# Tuning a nanobody against Gar1

The target is the H/ACA RNA-protein complex protein Gar1, from the TACK group: MSPRLVFNWVIVAILRRIGKILSAVPSGHFLASAEHVPKLGTLLFSSSGKELGRVEDVLGPVSSPFLLVRPHSNSVLPGAQLFVKRGRASERRNKIG

The starting binder is a 124-residue nanobody (VHH): QVQLVESGGGLVQAGGSLTLSCVASGRTDSIYTMGWFRQAPGKEREFVAAISLRGGSTNYADSVKGRFTISRDDAKNTVYLQMNSLKPEETAVYYCAASDIVSPSSDRDWYDYWGQGTQVTVSS

Backbone model:
Amino acid sequence: MSPRLVFNWVIVAILRRIGKILSAVPSGHFLASAEHVPKLGTLLFSSSGKELGRVEDVLGPVSSPFLLVRPHSNSVLPGAQLFVKRGRASERRNKIG
Amino acid sequence: QVQLVESGGGLVQAGGSLTLSCVASGRTDSIYTMGWFRQAPGKEREFVAAISLRGGSTNYADSVKGRFTISRDDAKNTVYLQMNSLKPEETAVYYCAASDIVSPSSDRDWYDYWGQGTQVTVSS
């Protein structure tokens, strides 16, 4: 195993579900419900890892937030589940370093 | 990146009160939520409370609602956990945690940064 592989473990991107697409809105954005609210600009992915868009705004009350999503794909449908990518390898690097 | 340092742990009698503090340093502009988890011997780390640093919304484990209060001091990059009416079963190491997610999640997997922990011992 090379020193880089031992020192810097492979980062595995894990998809974490944060909500789903509800509808298109006239501005060309999509409205989504959110169970977990990411920061503005966060990239959103499908369950297969396809980039669907990014968070442009957060709307609604704290108890029932919605996301305004700027699409990066024309294949986004109502009911499509939304994911963010999270890294896990940082926990695996602390013993080597 | 981000360092979290807990303080305020110690020995307290059942029914007593204790305040924990967590100071964040480093790249704190990337942190949007801070929270507390605890781990009793032989148990998994469990959620206690979290607060969003954007808007101040909070989330509490059901077991501590009404007795614990999480608060923040943005000028000091510090989050506090006021613990009242402490029970012996709340004896644990309490860990501060931080995340770049805005919502104050109860899921430990959303937290990327962790402190070393502070011991809280509640004697009967």

On Gar1, the site comprises strand residues I14, R16, I18, V58, V84, R86 and R88, and loop residues H36, V37, P38, K39, L40 and V62. Numbering runs sequentially along each chain, with no antibody scheme. All structures and binding changes here are computed from modelled interfaces, and none is measured.

## CDR3 and the strand face

The first design is I101→F / W110→F, both in CDR3. The starting nanobody has no reliable docked position, so neither old residue has contacts to report. In this variant, the predicted interaction with Gar1 is strengthened, and it becomes the current lead.

F101 lies against target I18, H36, V37, P38, V84 and R86. F110 rests on target R16, I18 and H36, with a backbone hydrogen bond to R86. Phenyl rings plausibly suit this mix of nonpolar side chains and arginine stems, though the gain cannot be assigned to either mutation alone.

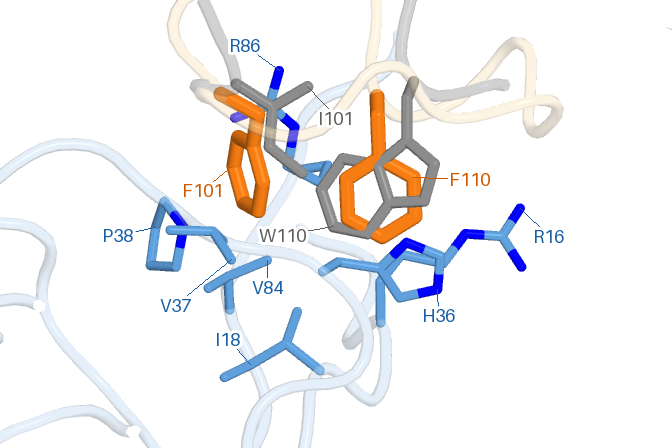
I101→F / W110→F near target R16, I18, H36, V37, P38, V84 and R86, with old side chains gray, new ones orange and target residues blue. Each close-up shows one of several predicted models, with close polar atoms joined by dashes; the text goes by what most predictions agree on, which may be fewer bonds.

F101→T / D112→N changes the ring on that patch and a CDR3 aspartate that forms a salt bridge with target R86. Under these mutations, the interface is expected to become much weaker, and no credible pose remains. Threonine covers far less surface and asparagine has no charge, so either loss could be responsible.

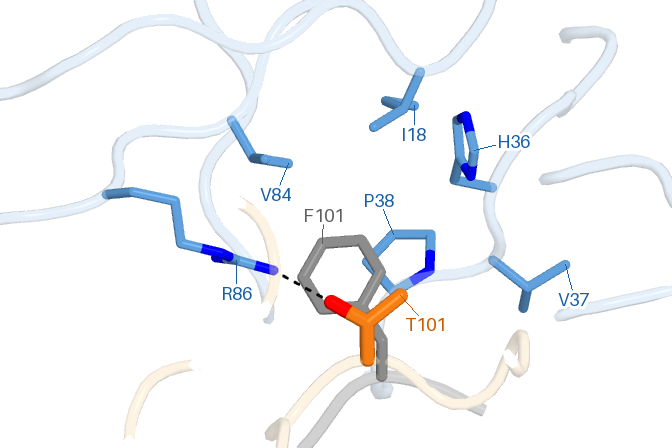
F101→T beside target I18, H36, V37, P38, V84 and R86.

## Around target K39 and R86

Y32→K replaces a CDR1 tyrosine that leans on target K39. The prediction is strongly unfavorable, and the binder no longer docks convincingly. The likely reason is that a ring suited to lying along a lysine gives way to a second positive charge.

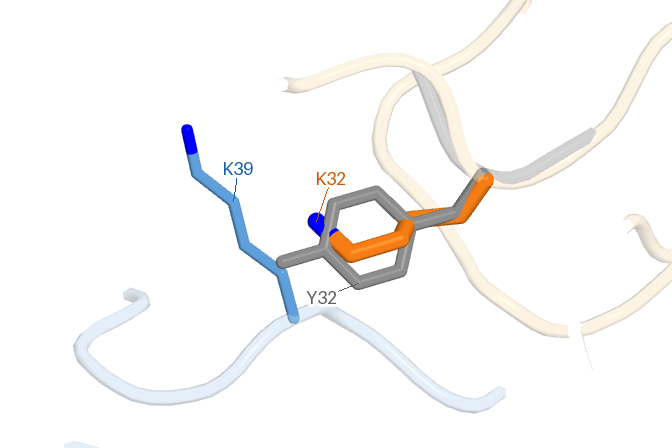
Y32→K near target K39, with the variant laid onto the earlier design's pose.

D100→A removes a CDR3 carboxylate that sits against target K39 and forms salt bridges with both K39 and R86. With alanine in place, the binder is predicted to underperform the current lead by a wide margin, and its placement becomes uncertain. This single mutation suggests that an acid linking the target's loop and strand is central to the interface.

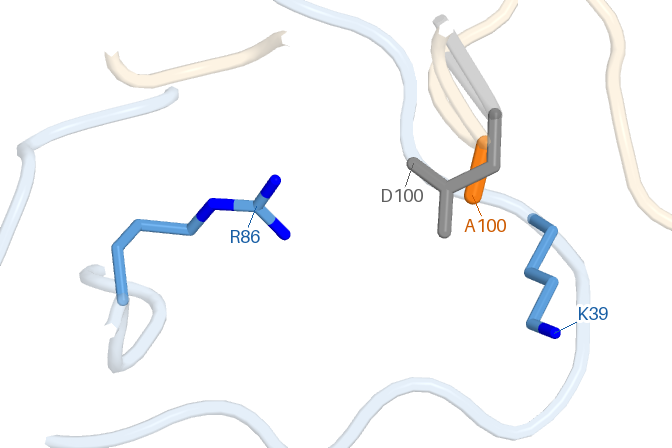
D100→A with target K39 and R86.

D100→S / F110→Q alters the same aspartate, plus the ring on target R16, I18 and H36. Predicted binding strength seems far lower than for the current lead, with no dependable pose. Serine can hydrogen bond but cannot supply the charge, which may be explanation enough given the alanine result. Glutamine's share is unknown.

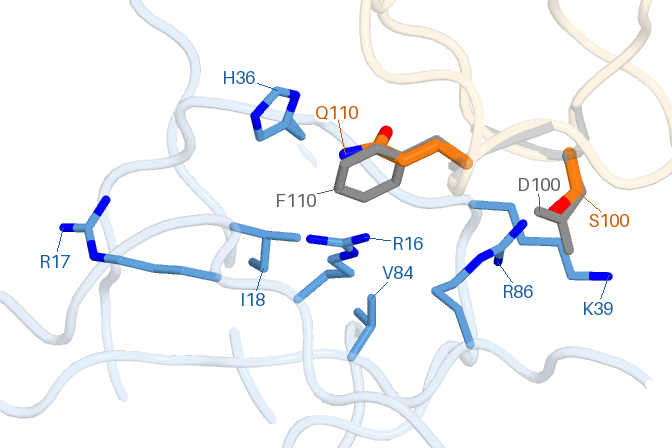
D100→S / F110→Q laid onto the earlier design's pose, near target R16, R17, I18, H36, K39, V84 and R86.

## The nonpolar patch and its neighbors

S57→F / F101→V combines a CDR2 position that only grazes target V62 with the ring spanning target I18, P38 and V84. The modelled interaction is greatly weakened, and the binding mode is unresolved. Valine may be too short to cover the patch, or the new ring at 57 may be a poor fit.

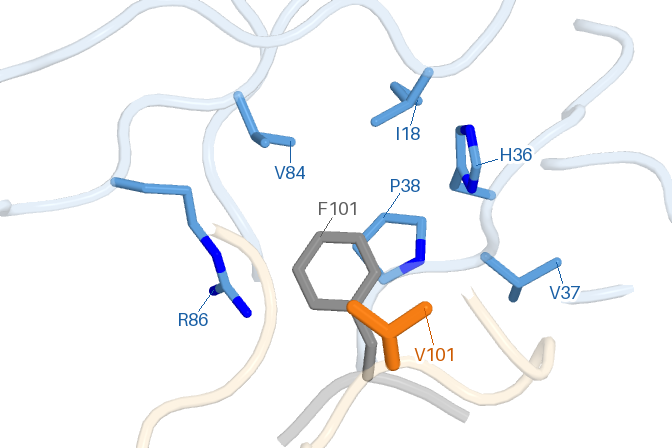
F101→V among target I18, H36, V37, P38, V84 and R86.

V102→D / F110→D puts two acids into CDR3. V102 touches target V37 and shares a backbone hydrogen bond with it, while F110 covers target R16, I18 and H36. The interface is expected to become much weaker, and no trustworthy complex emerges. Although the site is rich in positive charge, both positions contact nonpolar side chains, where burying a carboxylate is probably costly.

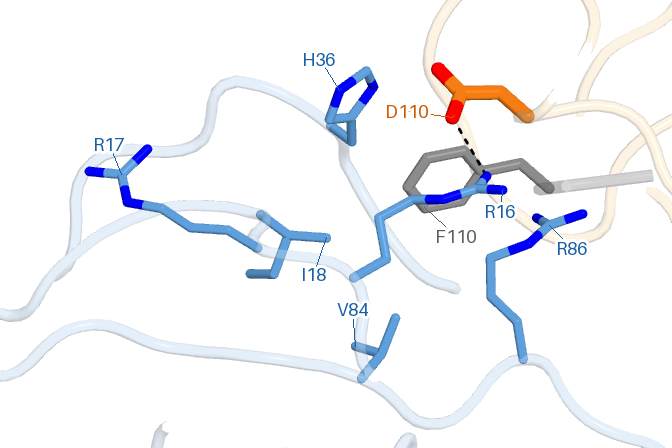
F110→D near target R16, R17, I18, H36, V84 and R86.

F101→H / D112→A again changes the ring on the nonpolar patch and the acid paired with target R86. The computed effect is strongly unfavorable, leaving the docking uncertain. Histidine is smaller and more polar than phenylalanine, and alanine cannot form a salt bridge, so the cause could lie at either position.

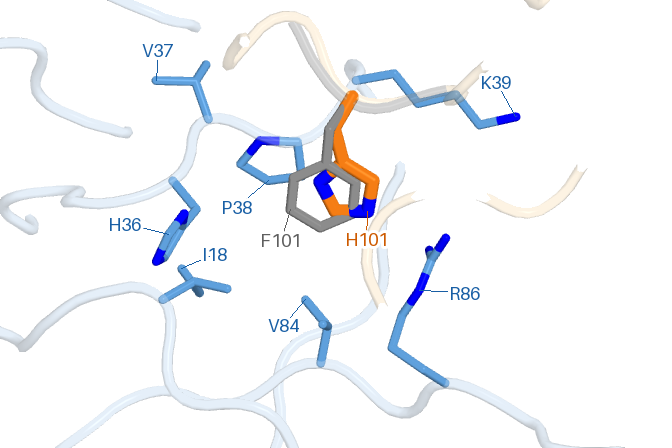
F101→H laid onto the earlier design's pose, among target I18, H36, V37, P38, K39, V84 and R86.

Y32→W / S57→F enlarges the CDR1 residue on target K39 and the CDR2 residue skimming V62. This binder is predicted to fall far short of the current lead and has no settled pose. Extra bulk may be hard to accommodate at one site or both. F57 also appears in an earlier design that loses its pose, but it is never tested alone.

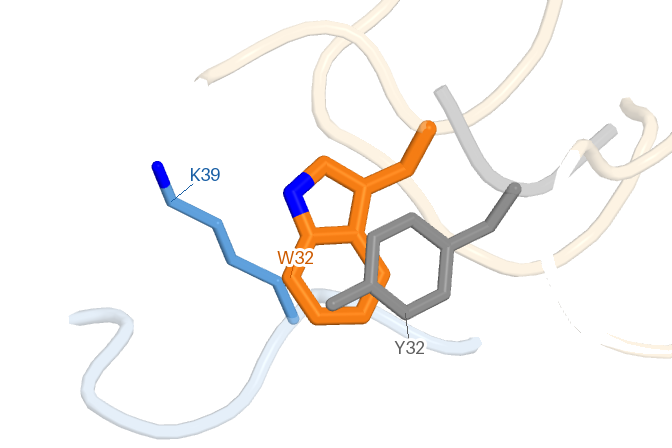
Y32→W next to target K39.

## The target loop and V62

V102→F enlarges a residue whose only partner is target V37, through packing and a backbone hydrogen bond. Predicted binding strength seems about level with the current lead, so V102 stays. The ring keeps both interactions and also reaches target K39, L40 and V58. There is evidently room for it, but the contacts do not explain why it brings no gain.

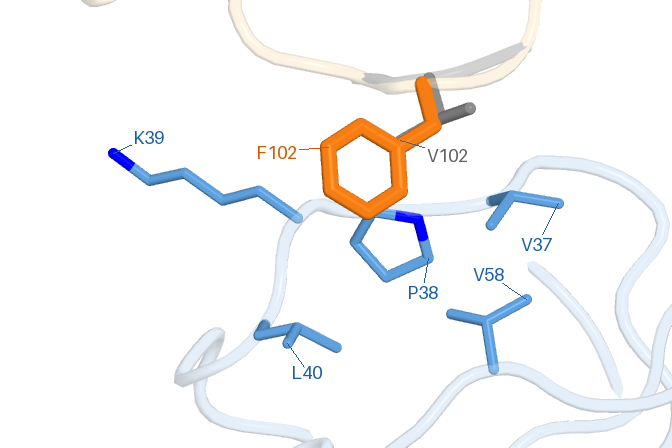
V102→F with target V37, P38, K39, L40 and V58.

V102→Y replaces the same valine on target V37. The predicted interaction is greatly strengthened, and this design becomes the current lead.

Y102 retains the backbone bond to target V37 and packs against V37, P38, K39, L40 and V58. It also hydrogen bonds to the backbone of target L40. Since phenylalanine reaches nearly the same surface without benefit, the hydroxyl is the likely difference: it probably secures the ring against the loop.

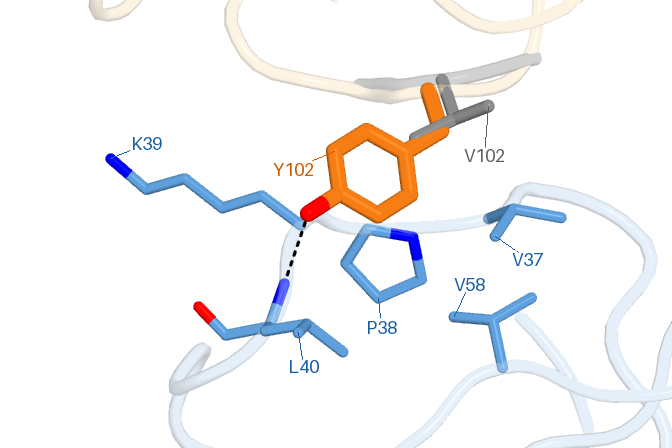
V102→Y with target V37, P38, K39, L40 and V58.

S57→I changes the CDR2 serine that brushes target V62. The interface is expected to become neither stronger nor weaker, and the current lead keeps its serine. Isoleucine does make fuller contact with V62, but this spot seems too peripheral for that to matter much.

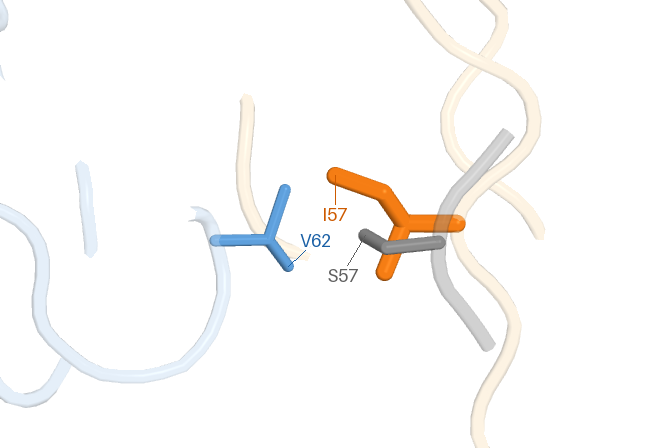
S57→I beside target V62.

## CDR3 across loop and strands

F101→Y / Y102→D adds a hydroxyl to the ring on the nonpolar patch and replaces the tyrosine bonded to target L40. The prediction is strongly unfavorable, with no convincing pose. Aspartate gives up the ring's packing along the loop, which could account for the result, so this says little about tyrosine at 101.

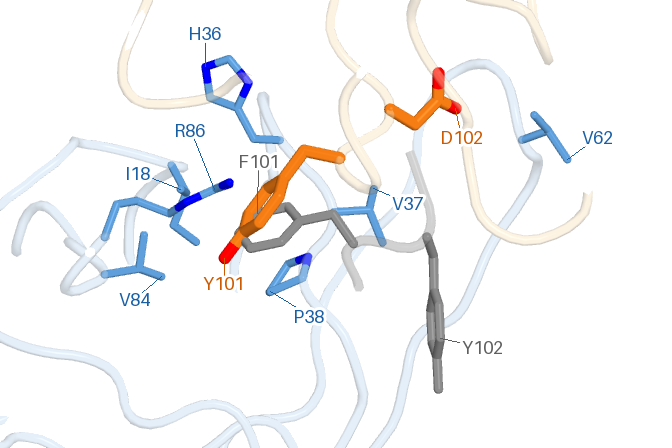
F101→Y / Y102→D near target I18, H36, V37, P38, V62, V84 and R86.

Y102→V / F110→Y swaps out the tyrosine on the target loop and modifies the ring on target R16, I18 and H36. The binder is predicted to underperform the current lead by a long way.

V102 holds on to target V37 and K39 but loses P38, L40 and V58. Y110 still rests on target R16 and H36 and hydrogen bonds to the backbone of R17, while the I18 contact and the bond to R86 disappear. Reversing the large gain at 102 probably explains much of the drop, leaving the effect of Y110 unclear.

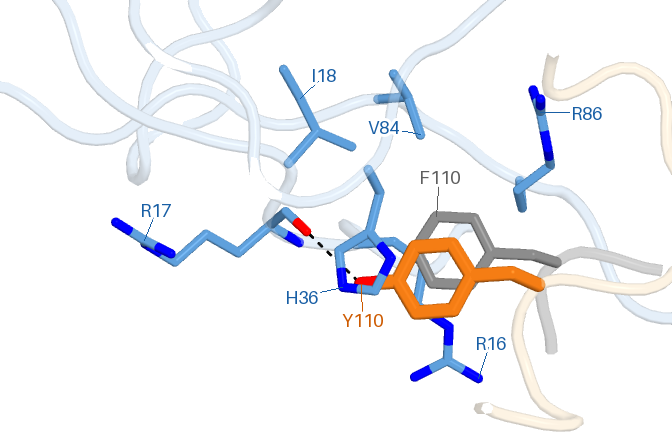
F110→Y near target R16, R17, I18, H36, V84 and R86.

S99→T / F110→L pairs a CDR3 serine that just reaches target R86 with that same ring, whose backbone bonds to R86. Predicted binding strength seems higher than for the current lead, and both mutations are carried forward.

T99 still only brushes target R86. L110 packs against target R16, H36 and R86, giving up I18 and the backbone bond. Binder S105 now also touches target H36 and hydrogen bonds to it. CDR3 may be settling into a better fit, though neither mutation is isolated. Position 110 apparently does not need a ring.

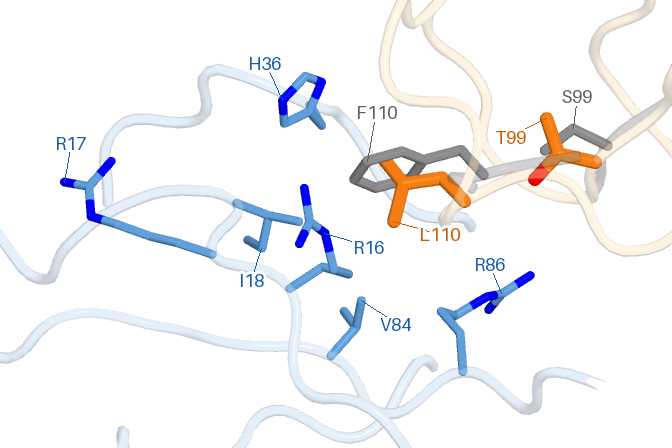
S99→T / F110→L near target R16, R17, I18, H36, V84 and R86.

F101→L / D109→Y changes the ring on the nonpolar patch and a CDR3 aspartate that lies against target R16 and forms salt bridges with R16 and R88. The modelled interaction is weakened, and the current lead stands.

L101 makes only glancing contact with target H36, V37, P38 and R86, and loses I18 and V84. Y109 stays against target R16 without either salt bridge, and binder S103 loses its backbone hydrogen bond to target V37. Looser packing and lost charge pairing could both contribute.

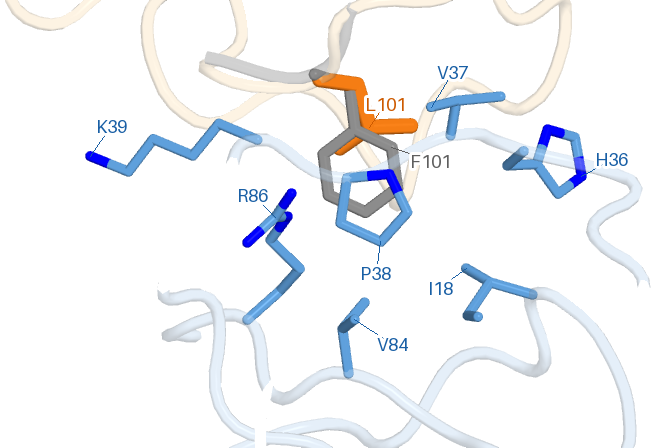
F101→L among target I18, H36, V37, P38, K39, V84 and R86.

## What Gar1 wants from a binder

The best design carries S99→T / I101→F / V102→Y / W110→L. It has a confidently modelled interface and is predicted to bind far better than the start: QVQLVESGGGLVQAGGSLTLSCVASGRTDSIYTMGWFRQAPGKEREFVAAISLRGGSTNYADSVKGRFTISRDDAKNTVYLQMNSLKPEETAVYYCAATDFYSPSSDRDLYDYWGQGTQVTVSS

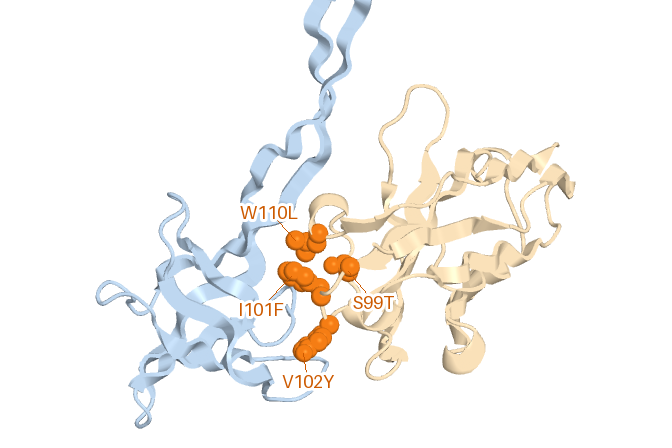
The whole final complex, with Gar1 pale blue, the nanobody pale orange and the side chains that differ from the start as orange spheres.

The predictions favor a CDR3 that combines close packing with well-placed acids. The clearest single-mutation evidence supports aspartate at binder position 100, bridging target K39 and R86, and tyrosine at 102, packing along the target loop and bonding to the L40 backbone. Phenylalanine at 101 covers the patch around target I18, P38 and V84, and every design replacing it fares worse, though always with a second mutation. Position 110 accommodates nonpolar leucine or phenylalanine against target R16 and H36.

Around this core, binder D107, D109 and D112 pair with the target's arginines, S103 and S105 hydrogen bond to target V37 and H36 respectively, and Y32 rests on target K39. Binder R108 sits near the like-charged target R88, but no mutation tests whether that matters.

The predictions argue against removing the charge at 100 or placing lysine at 32. Less directly, they disfavor losing the acids at 109 and 112, shrinking 101, or putting acids at the packing positions 102 and 110. Added nonpolar contact alone, as with I57 or F102, brings no predicted gain. The one gain traceable to a single mutation pairs packing with a hydrogen bond to the target's backbone.